The target was a response regulator from an unclassified Dyadobacter species, and the sequence shown may be only one domain of it. Response regulators are the receiving partners in bacterial two-component signaling. The binder was a 63-residue minibinder built largely from helices.

Target sequence: MMSKKFNCLLIDDDTDDHEFFLEALKRTYPEARCEFALDYPTAVSRLRNHSIDIPKYIFMDWSLPNTDLKESLKYLNTMDELKQSAIFILSGSMPPLTQQTLQELGIEKVLLKQNSIHDLSKELWGAIH

Starting binder sequence: PPLTDANLTEPQQKLLRMIDVGGYSPSPEARRLGVRYYADFKEGKFNNSAEMQRAVDEIRRAA

Predicted complex (target, then binder):
């Protein structure tokens, strides 16, 4: 198995889902590193002040509380540091987004969280590979 | 009726995810809890989201 080494960032307000995501990621990409942020403003602050490495992949939970997701994504797309980054939406169920809206927001793909580590690993493999 | 992925609430989905985390844990206690709570889930023993969250927390602490 070819090992890929990269950084990613998961923005999700639920630390239990951080653990689930990390287990799935490690099954497919054991050398990947993942940073976690509980909310969008914290994620942006860390990116802007360079307290985390620039991630190759950003996963944003669809159901972040107190967050205007469209405005948040528009702002992320203005950040020059993230020009080489791919942004994914991660959701428990398929959100009502058209392909046009995904393109306008700079979203690479919507990923389903799945209910098992195996299935999320397959989702991540399909999205990244 | 039996649950399907389309009928699961968000707390139920999270419980299933954490049960799976327990099953992959190096901790024998976390694995045992994962097995127990999966059986409880299939038997309809969780009455509300608070009960499910307590099971999630217990697995996390043991893991």
């Amino acid at each position: 198995m070819m090992s890929k080494k990269f950084n990613c960032l998961l923005i999700d307000d639920d630390t239990d889902d951080h653990e689930f995501f990390l287990e799935a990621l490690k099954r497919t990409y054991p050398e990947a590193r993942c940073e976690f942020a509980l909310d969008y403003p914290t994620a942006v602050s860390r990116l802007r002040n360079h307290s985390i490495d620039i991630p190759k992949y950003i996963f944003m939970d669809w159901s972040l509380p107190n967050t205007d997701l469209k405005e948040s994504l528009k702002y992320l797309n203005t950040m020059d540091e993230l020009k080489q980054s791919a942004i994914f939406i991660l959701s428990g169920s398929m959100p009502p987004l058209t392909q046009q809206t995904l393109q306008e927001l700079g979203i690479e793909k919507v990923l389903l969280k799945q209910n098992s580590i195996h299935d999320l690993s397959k989702e991540l493999w399909g999205a990244i590979h | 009726p039996p649950l399907t992925d389309a009928n699961l609430t968000e707390p139920q989905q999270k419980l299933l995810r954490m049960i799976d985390v327990g099953g992959y844990s190096p901790s024998p206690e976390a694995r045992r809890l994962g097995v127990r709570y999966y059986a409880d889930f299939k038997e309809g023993k969780f009455n509300n989201s608070a009960e499910m969250q307590r099971a999630v927390d217990e697995i996390r602490r043991a893991a």

The site on the target combined three kinds of surface. One helix offered acidic residues (D16, D17, E19, E23) along with F20 and R27, and D14 sat in the loop just before it. A second loop, K113 to S116, led into I117 and H118. A third stretch, S91 to S93, lay nearby, and S63 completed the site.

The starting binder met this surface mainly with its first helix. Its K14 and R17 formed salt bridges with target acids, L16 and Q13 rested against target N115, and V21 and Y24 covered F20, I117 and R27. From the third helix, R60 reached target D16.

Both the structures and the effects on binding came from a model's predictions; nothing here was measured. Each variant was compared with the incumbent, the best design so far.

## Variant 1: R17K

The edit R17K, in the binder's first helix, scored far below the incumbent, which stayed unchanged. R17 had formed a salt bridge with target D17 and lain against F20 and N115, despite sitting near the like-charged K113. With K17, the model gave no reliable placement for the binder. Since lysine keeps the positive charge, charge alone was probably not what this position needed.

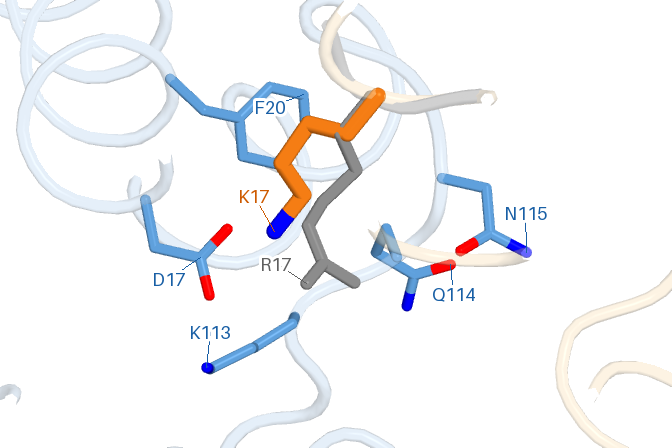
R17K laid onto the earlier design's pose, with the old side chain in gray, the new one in orange, and target residues D17, F20, K113, Q114 and N115 in blue. Only one of the repeated predictions is pictured each time, with dashes for its possible hydrogen bonds; the text follows the consensus of the predictions, so the two can differ.

## Variant 2: N47Q

N47Q, a loop edit, scored level with the incumbent and was not carried forward. Neither N47 nor Q47 had a steady contact with the target. Both side chains are polar and uncharged, so a small change away from the interface plausibly had little to disturb.

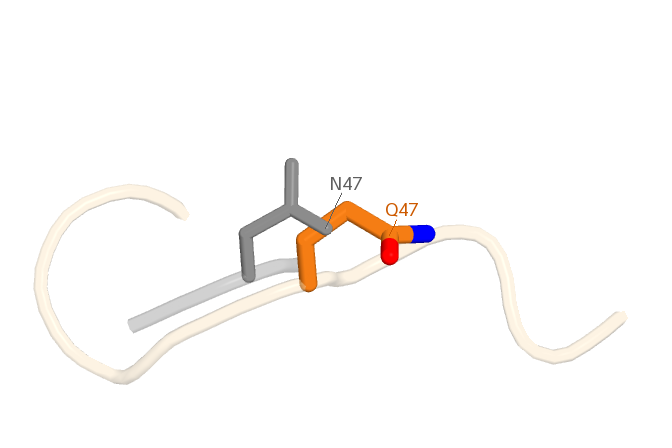
N47Q in the binder's loop, with no target residue close enough to be drawn.

## Variant 3: Q13E

Q13E scored far below the incumbent, so Q13 was kept. In the first helix, Q13 had rested against target N115; E13 left the binder without a dependable predicted pose. The two side chains are similar in size but differ in charge, which suggests that a negative charge was unwelcome here, close to a target surface rich in acids.

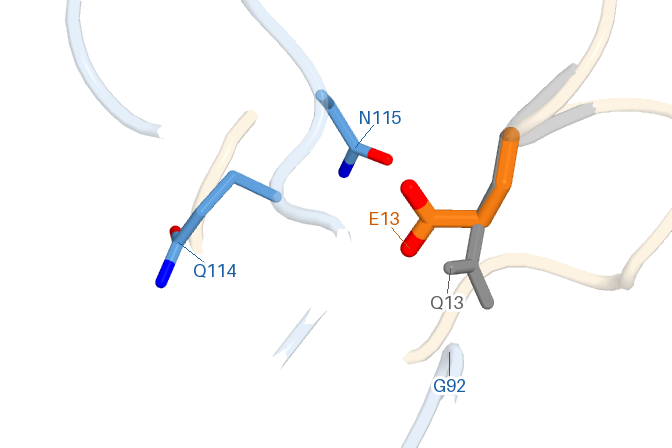
Q13E laid onto the earlier design's pose, near target residues G92, Q114 and N115.

## Variant 4: M52L

M52L, in the third helix, scored above the incumbent and became the new one. Neither M52 nor L52 had a steady contact with the target. The only recorded change was elsewhere: binder D57 no longer sat close to the like-charged target D16. Whether that relief mattered is unclear, and the contacts did not otherwise explain the gain.

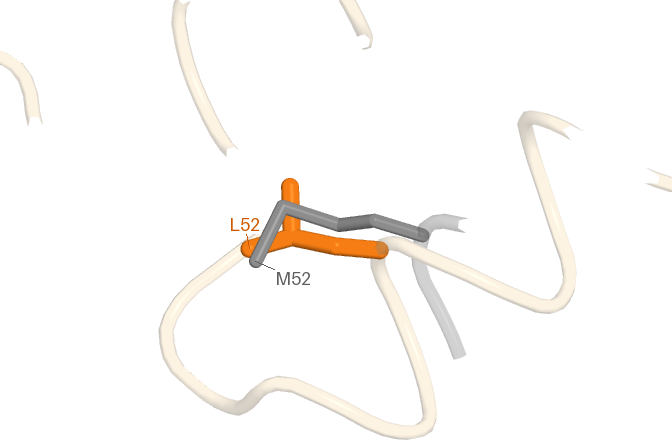
M52L in the binder's third helix, with no target residue close enough to be drawn.

## Variant 5: Y24W

With Y24W, the variant scored far below the incumbent, and Y24 remained. In the first helix, Y24 had lain against target R27 and I117. W24 is also aromatic, but the model could not settle on a trustworthy pose. Its greater bulk may have been too much for this spot.

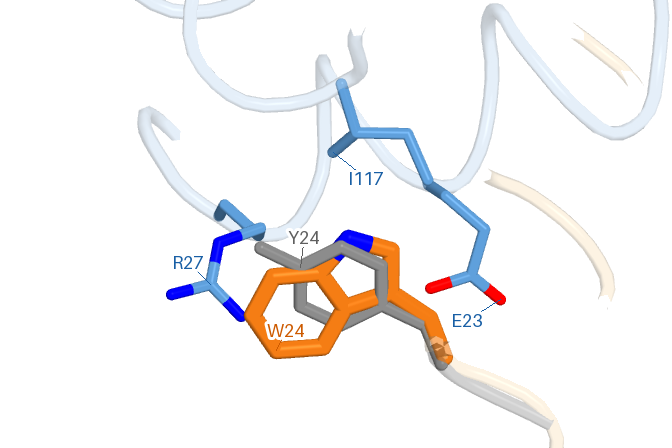
Y24W laid onto the earlier design's pose, near target residues E23, R27 and I117.

## Variant 6: D20S

The edit D20S scored far above the incumbent and was carried forward with M52L. D20, in the first helix, had touched target S116 and I117 and hydrogen-bonded to the backbone of I117. S20 kept all of these contacts, while binder Y24 gained one with target E23. Serine is smaller and uncharged, so a likely benefit was removing a negative charge from a binder face that met an acidic target.

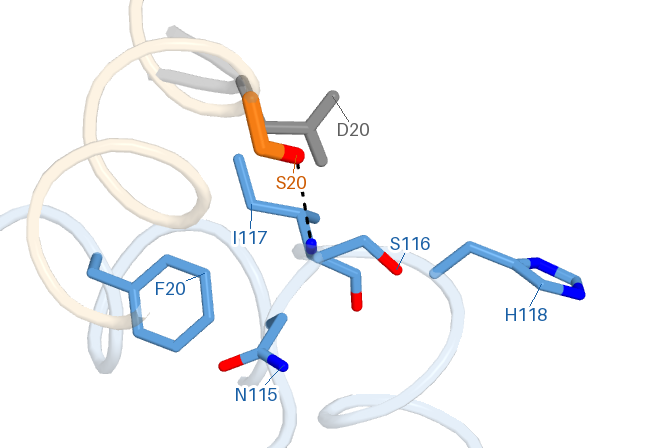
D20S near target residues F20, N115, S116, I117 and H118.

## Variant 7: Q13K

Q13K scored about level with the incumbent, which kept its glutamine. K13 still rested against target N115 and added a hydrogen bond to the backbone of G92. That extra bond brought no predicted advantage. Together with the earlier Q13E result, this suggests that position 13 tolerated a neutral or positive side chain better than a negative one.

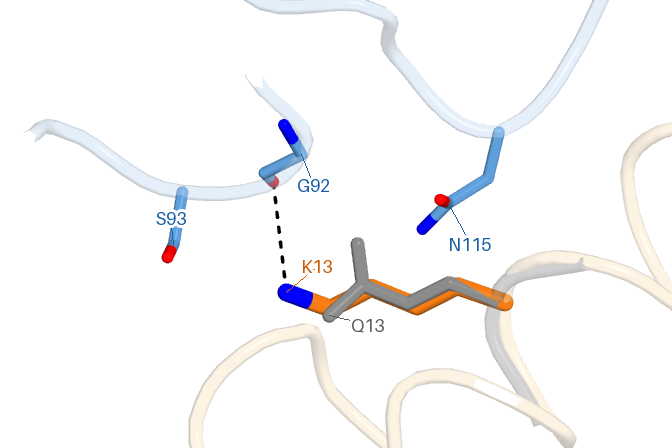
Q13K near target residues G92, S93 and N115.

## Variant 8: R17N

R17N scored far below the incumbent, and R17 stayed. The arginine had bridged to target D17 and touched F20, K113 and N115; N17 kept only the contact with F20. Neighbors shifted too: K14 exchanged its salt bridge with D16 for one with D17, and Q13 gained a hydrogen bond to N115. These did not make up the loss. Asparagine is shorter and uncharged, so it probably could not replace arginine's reach and charge.

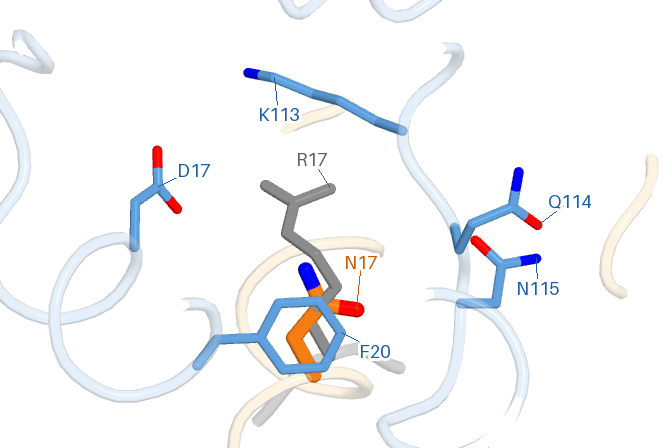
R17N near target residues D17, F20, K113, Q114 and N115.

## Variant 9: V21A

V21A scored far below the incumbent and was dropped. V21, in the first helix, had pressed against target E19 and F20, whereas A21 made only slight contact with F20 and I117. Binder S20 also lost its contact with I117, and R60 its packing against D16. The smaller side chain probably filled too little space beside the target's nonpolar residues.

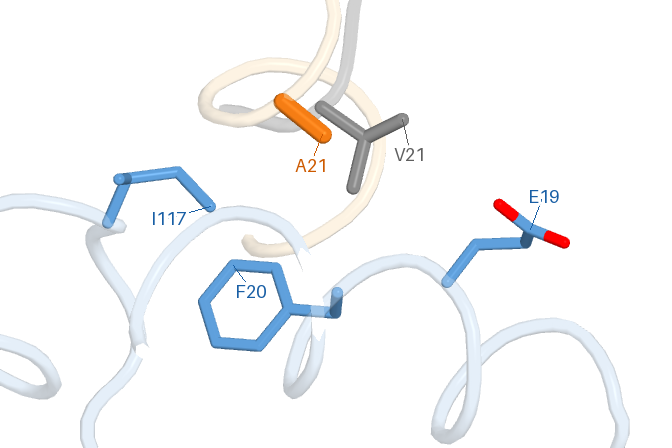
V21A near target residues E19, F20 and I117.

## Variant 10: L16Q

L16Q scored far below the incumbent, leaving L16 in place. This happened although Q16 still touched target N115 and added a hydrogen bond to it, and although binder Q13 and R17 gained hydrogen bonds to the same residue. More polar contacts were therefore no guarantee of a better score. A nonpolar side chain may have suited position 16 better.

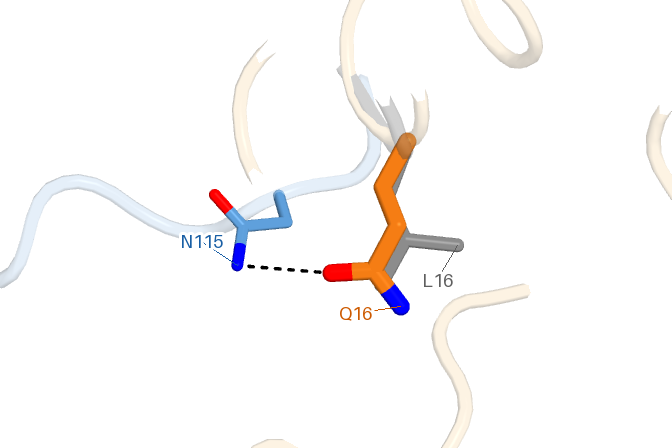
L16Q near target residue N115.

## Variant 11: Y24H

With Y24H, the variant scored about level with the incumbent, and Y24 was retained. Y24 had touched target E23, R27 and I117; H24 kept only I117. The lost contacts would suggest a decline that the score did not show. Histidine, like tyrosine, is aromatic with a polar group, which may be why it was tolerated.

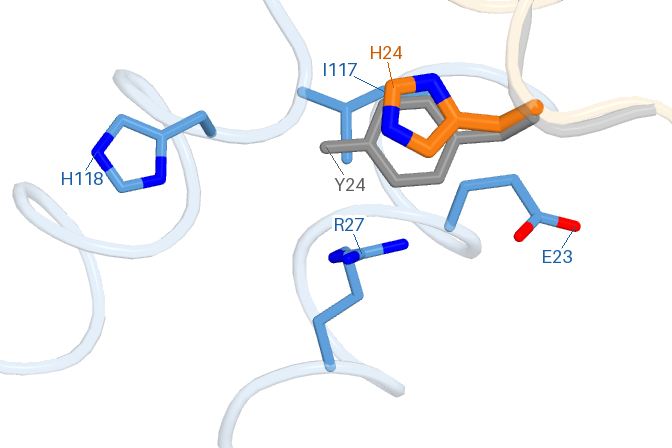
Y24H near target residues E23, R27, I117 and H118.

## Variant 12: S20Y

S20Y scored far below the incumbent, so the serine stayed. S20 had fitted against target S116 and I117 while hydrogen-bonding to the backbone of I117. With Y20, no reliable pose was predicted. Tyrosine is much larger, and the likeliest problem was a lack of room.

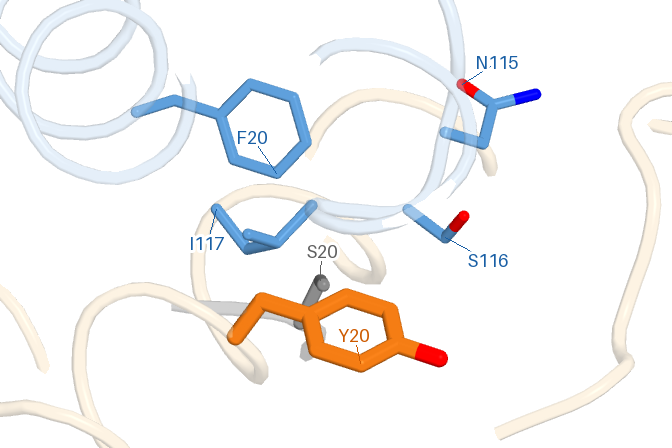
S20Y near target residues F20, N115, S116 and I117.

## Variant 13: L16P

L16P scored above the incumbent and was carried forward, joining M52L and D20S. P16 kept the contact with target N115. Elsewhere, binder E10 gained hydrogen bonds to S93, both side chain and backbone, and Q13 reached G92; S20 lost its contact with I117, and R60 its packing against D16. Proline usually disfavors the interior of a helix, so the gain was not an obvious one. The new E10 contacts may have contributed.

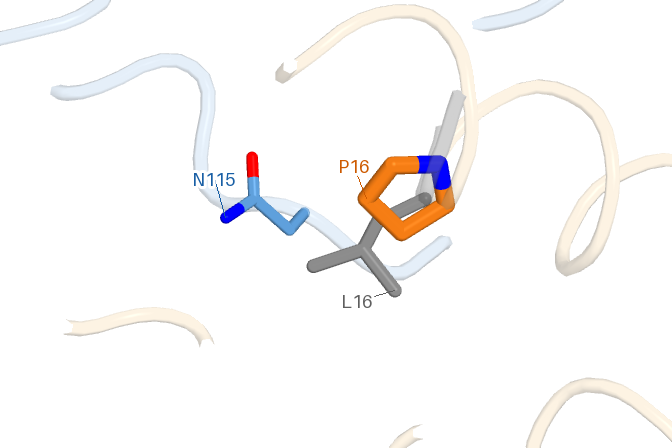
L16P near target residue N115.

## Variant 14: E10R

E10R scored below the incumbent, and E10 was kept. E10, in the first helix, had touched target G92 and hydrogen-bonded to the side chain and backbone of S93. R10 gave these up for a single hydrogen bond to S63. The longer, oppositely charged side chain apparently did not replace what glutamate had offered at S93.

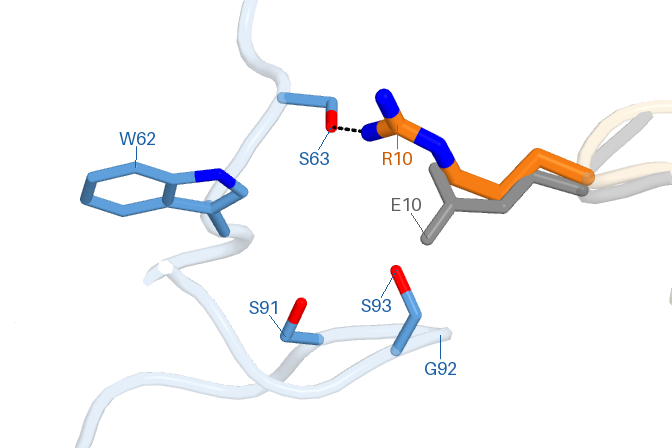
E10R near target residues W62, S63, S91, G92 and S93.

## Variant 15: R60D

The edit R60D scored below the incumbent, which kept R60. From the third helix, R60 had formed a salt bridge with target D16; D60 had no steady contact. Reversing the charge removed an attraction and probably introduced repulsion toward the acidic target residue.

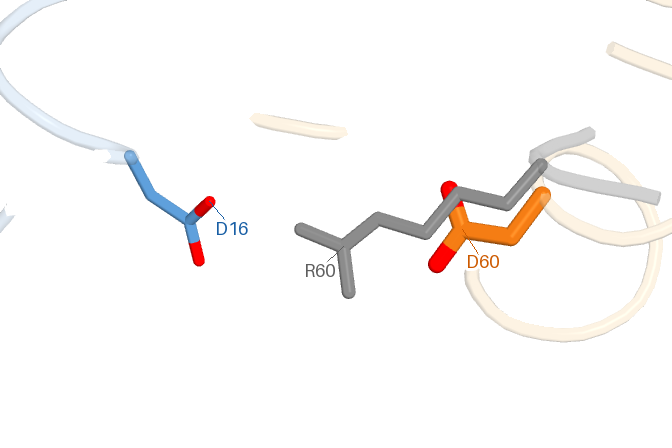
R60D near target residue D16.

## Variant 16: Y24L

Y24L scored far below the incumbent, so Y24 again remained. L24 kept the contact with target I117 but lost those with E23 and R27. H24 had lost the same two and still held level, so the missing contacts alone could not explain the drop. Leucine lacks both the aromatic ring and a polar group, which may have mattered more.

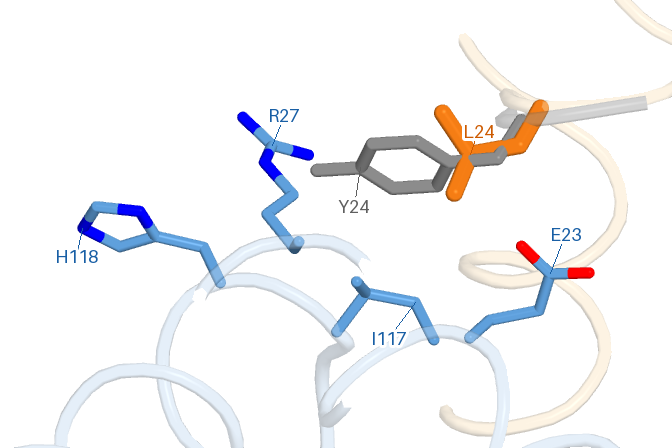
Y24L near target residues E23, R27, I117 and H118.

## Variant 17: Y24F

Y24F scored below the incumbent, and Y24 stayed. F24 kept every listed contact, with target E23, R27 and I117. The edit removed only tyrosine's hydroxyl, which suggests that this polar group helped, though the contacts did not show how.

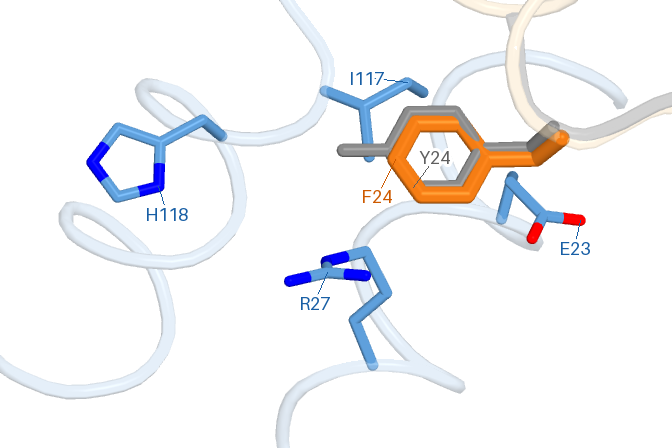
Y24F near target residues E23, R27, I117 and H118.

## The final design and its lessons

The best design overall was the L16P variant, which combined M52L, D20S and L16P. It scored far above the starting design, and its interface was predicted with confidence.

Final binder sequence: PPLTDANLTEPQQKLPRMISVGGYSPSPEARRLGVRYYADFKEGKFNNSAELQRAVDEIRRAA

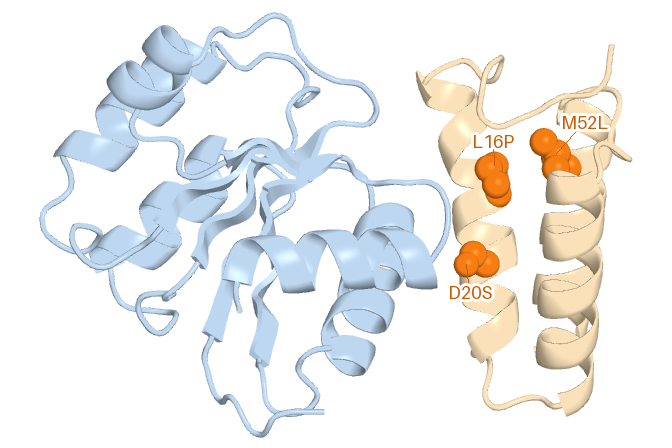
The whole final complex, with the target in pale blue, the binder in pale orange, and the side chains that differ from the start as orange spheres.

The predictions favored a binder whose first helix carried most of the interface. Position 17 called for arginine, since neither lysine nor asparagine sufficed. Position 21 needed more nonpolar bulk than alanine, to cover target F20 and I117. Position 24 favored an aromatic side chain with a polar group: tyrosine and histidine scored level, while phenylalanine, leucine and the bulkier tryptophan fell below.

Position 20 favored something small and uncharged that could still reach the backbone of I117. Position 16 favored proline over leucine, and leucine over glutamine, beside N115. Position 13 accepted glutamine or lysine but not glutamate.

At the edges, the predictions favored glutamate at position 10, near S93, and a positive charge at position 60, facing D16. K14 also bridged to D14 and D16, but it was never varied, so its importance remained untested. The gain from leucine at position 52 had no clear explanation in the contacts.

The main things to avoid were negative charges facing the target's acidic helix, oversized side chains at positions 20 and 24, and the assumption that added hydrogen bonds must improve a design. Glutamate at position 10 showed that an acid could still suit the S93 side of the site.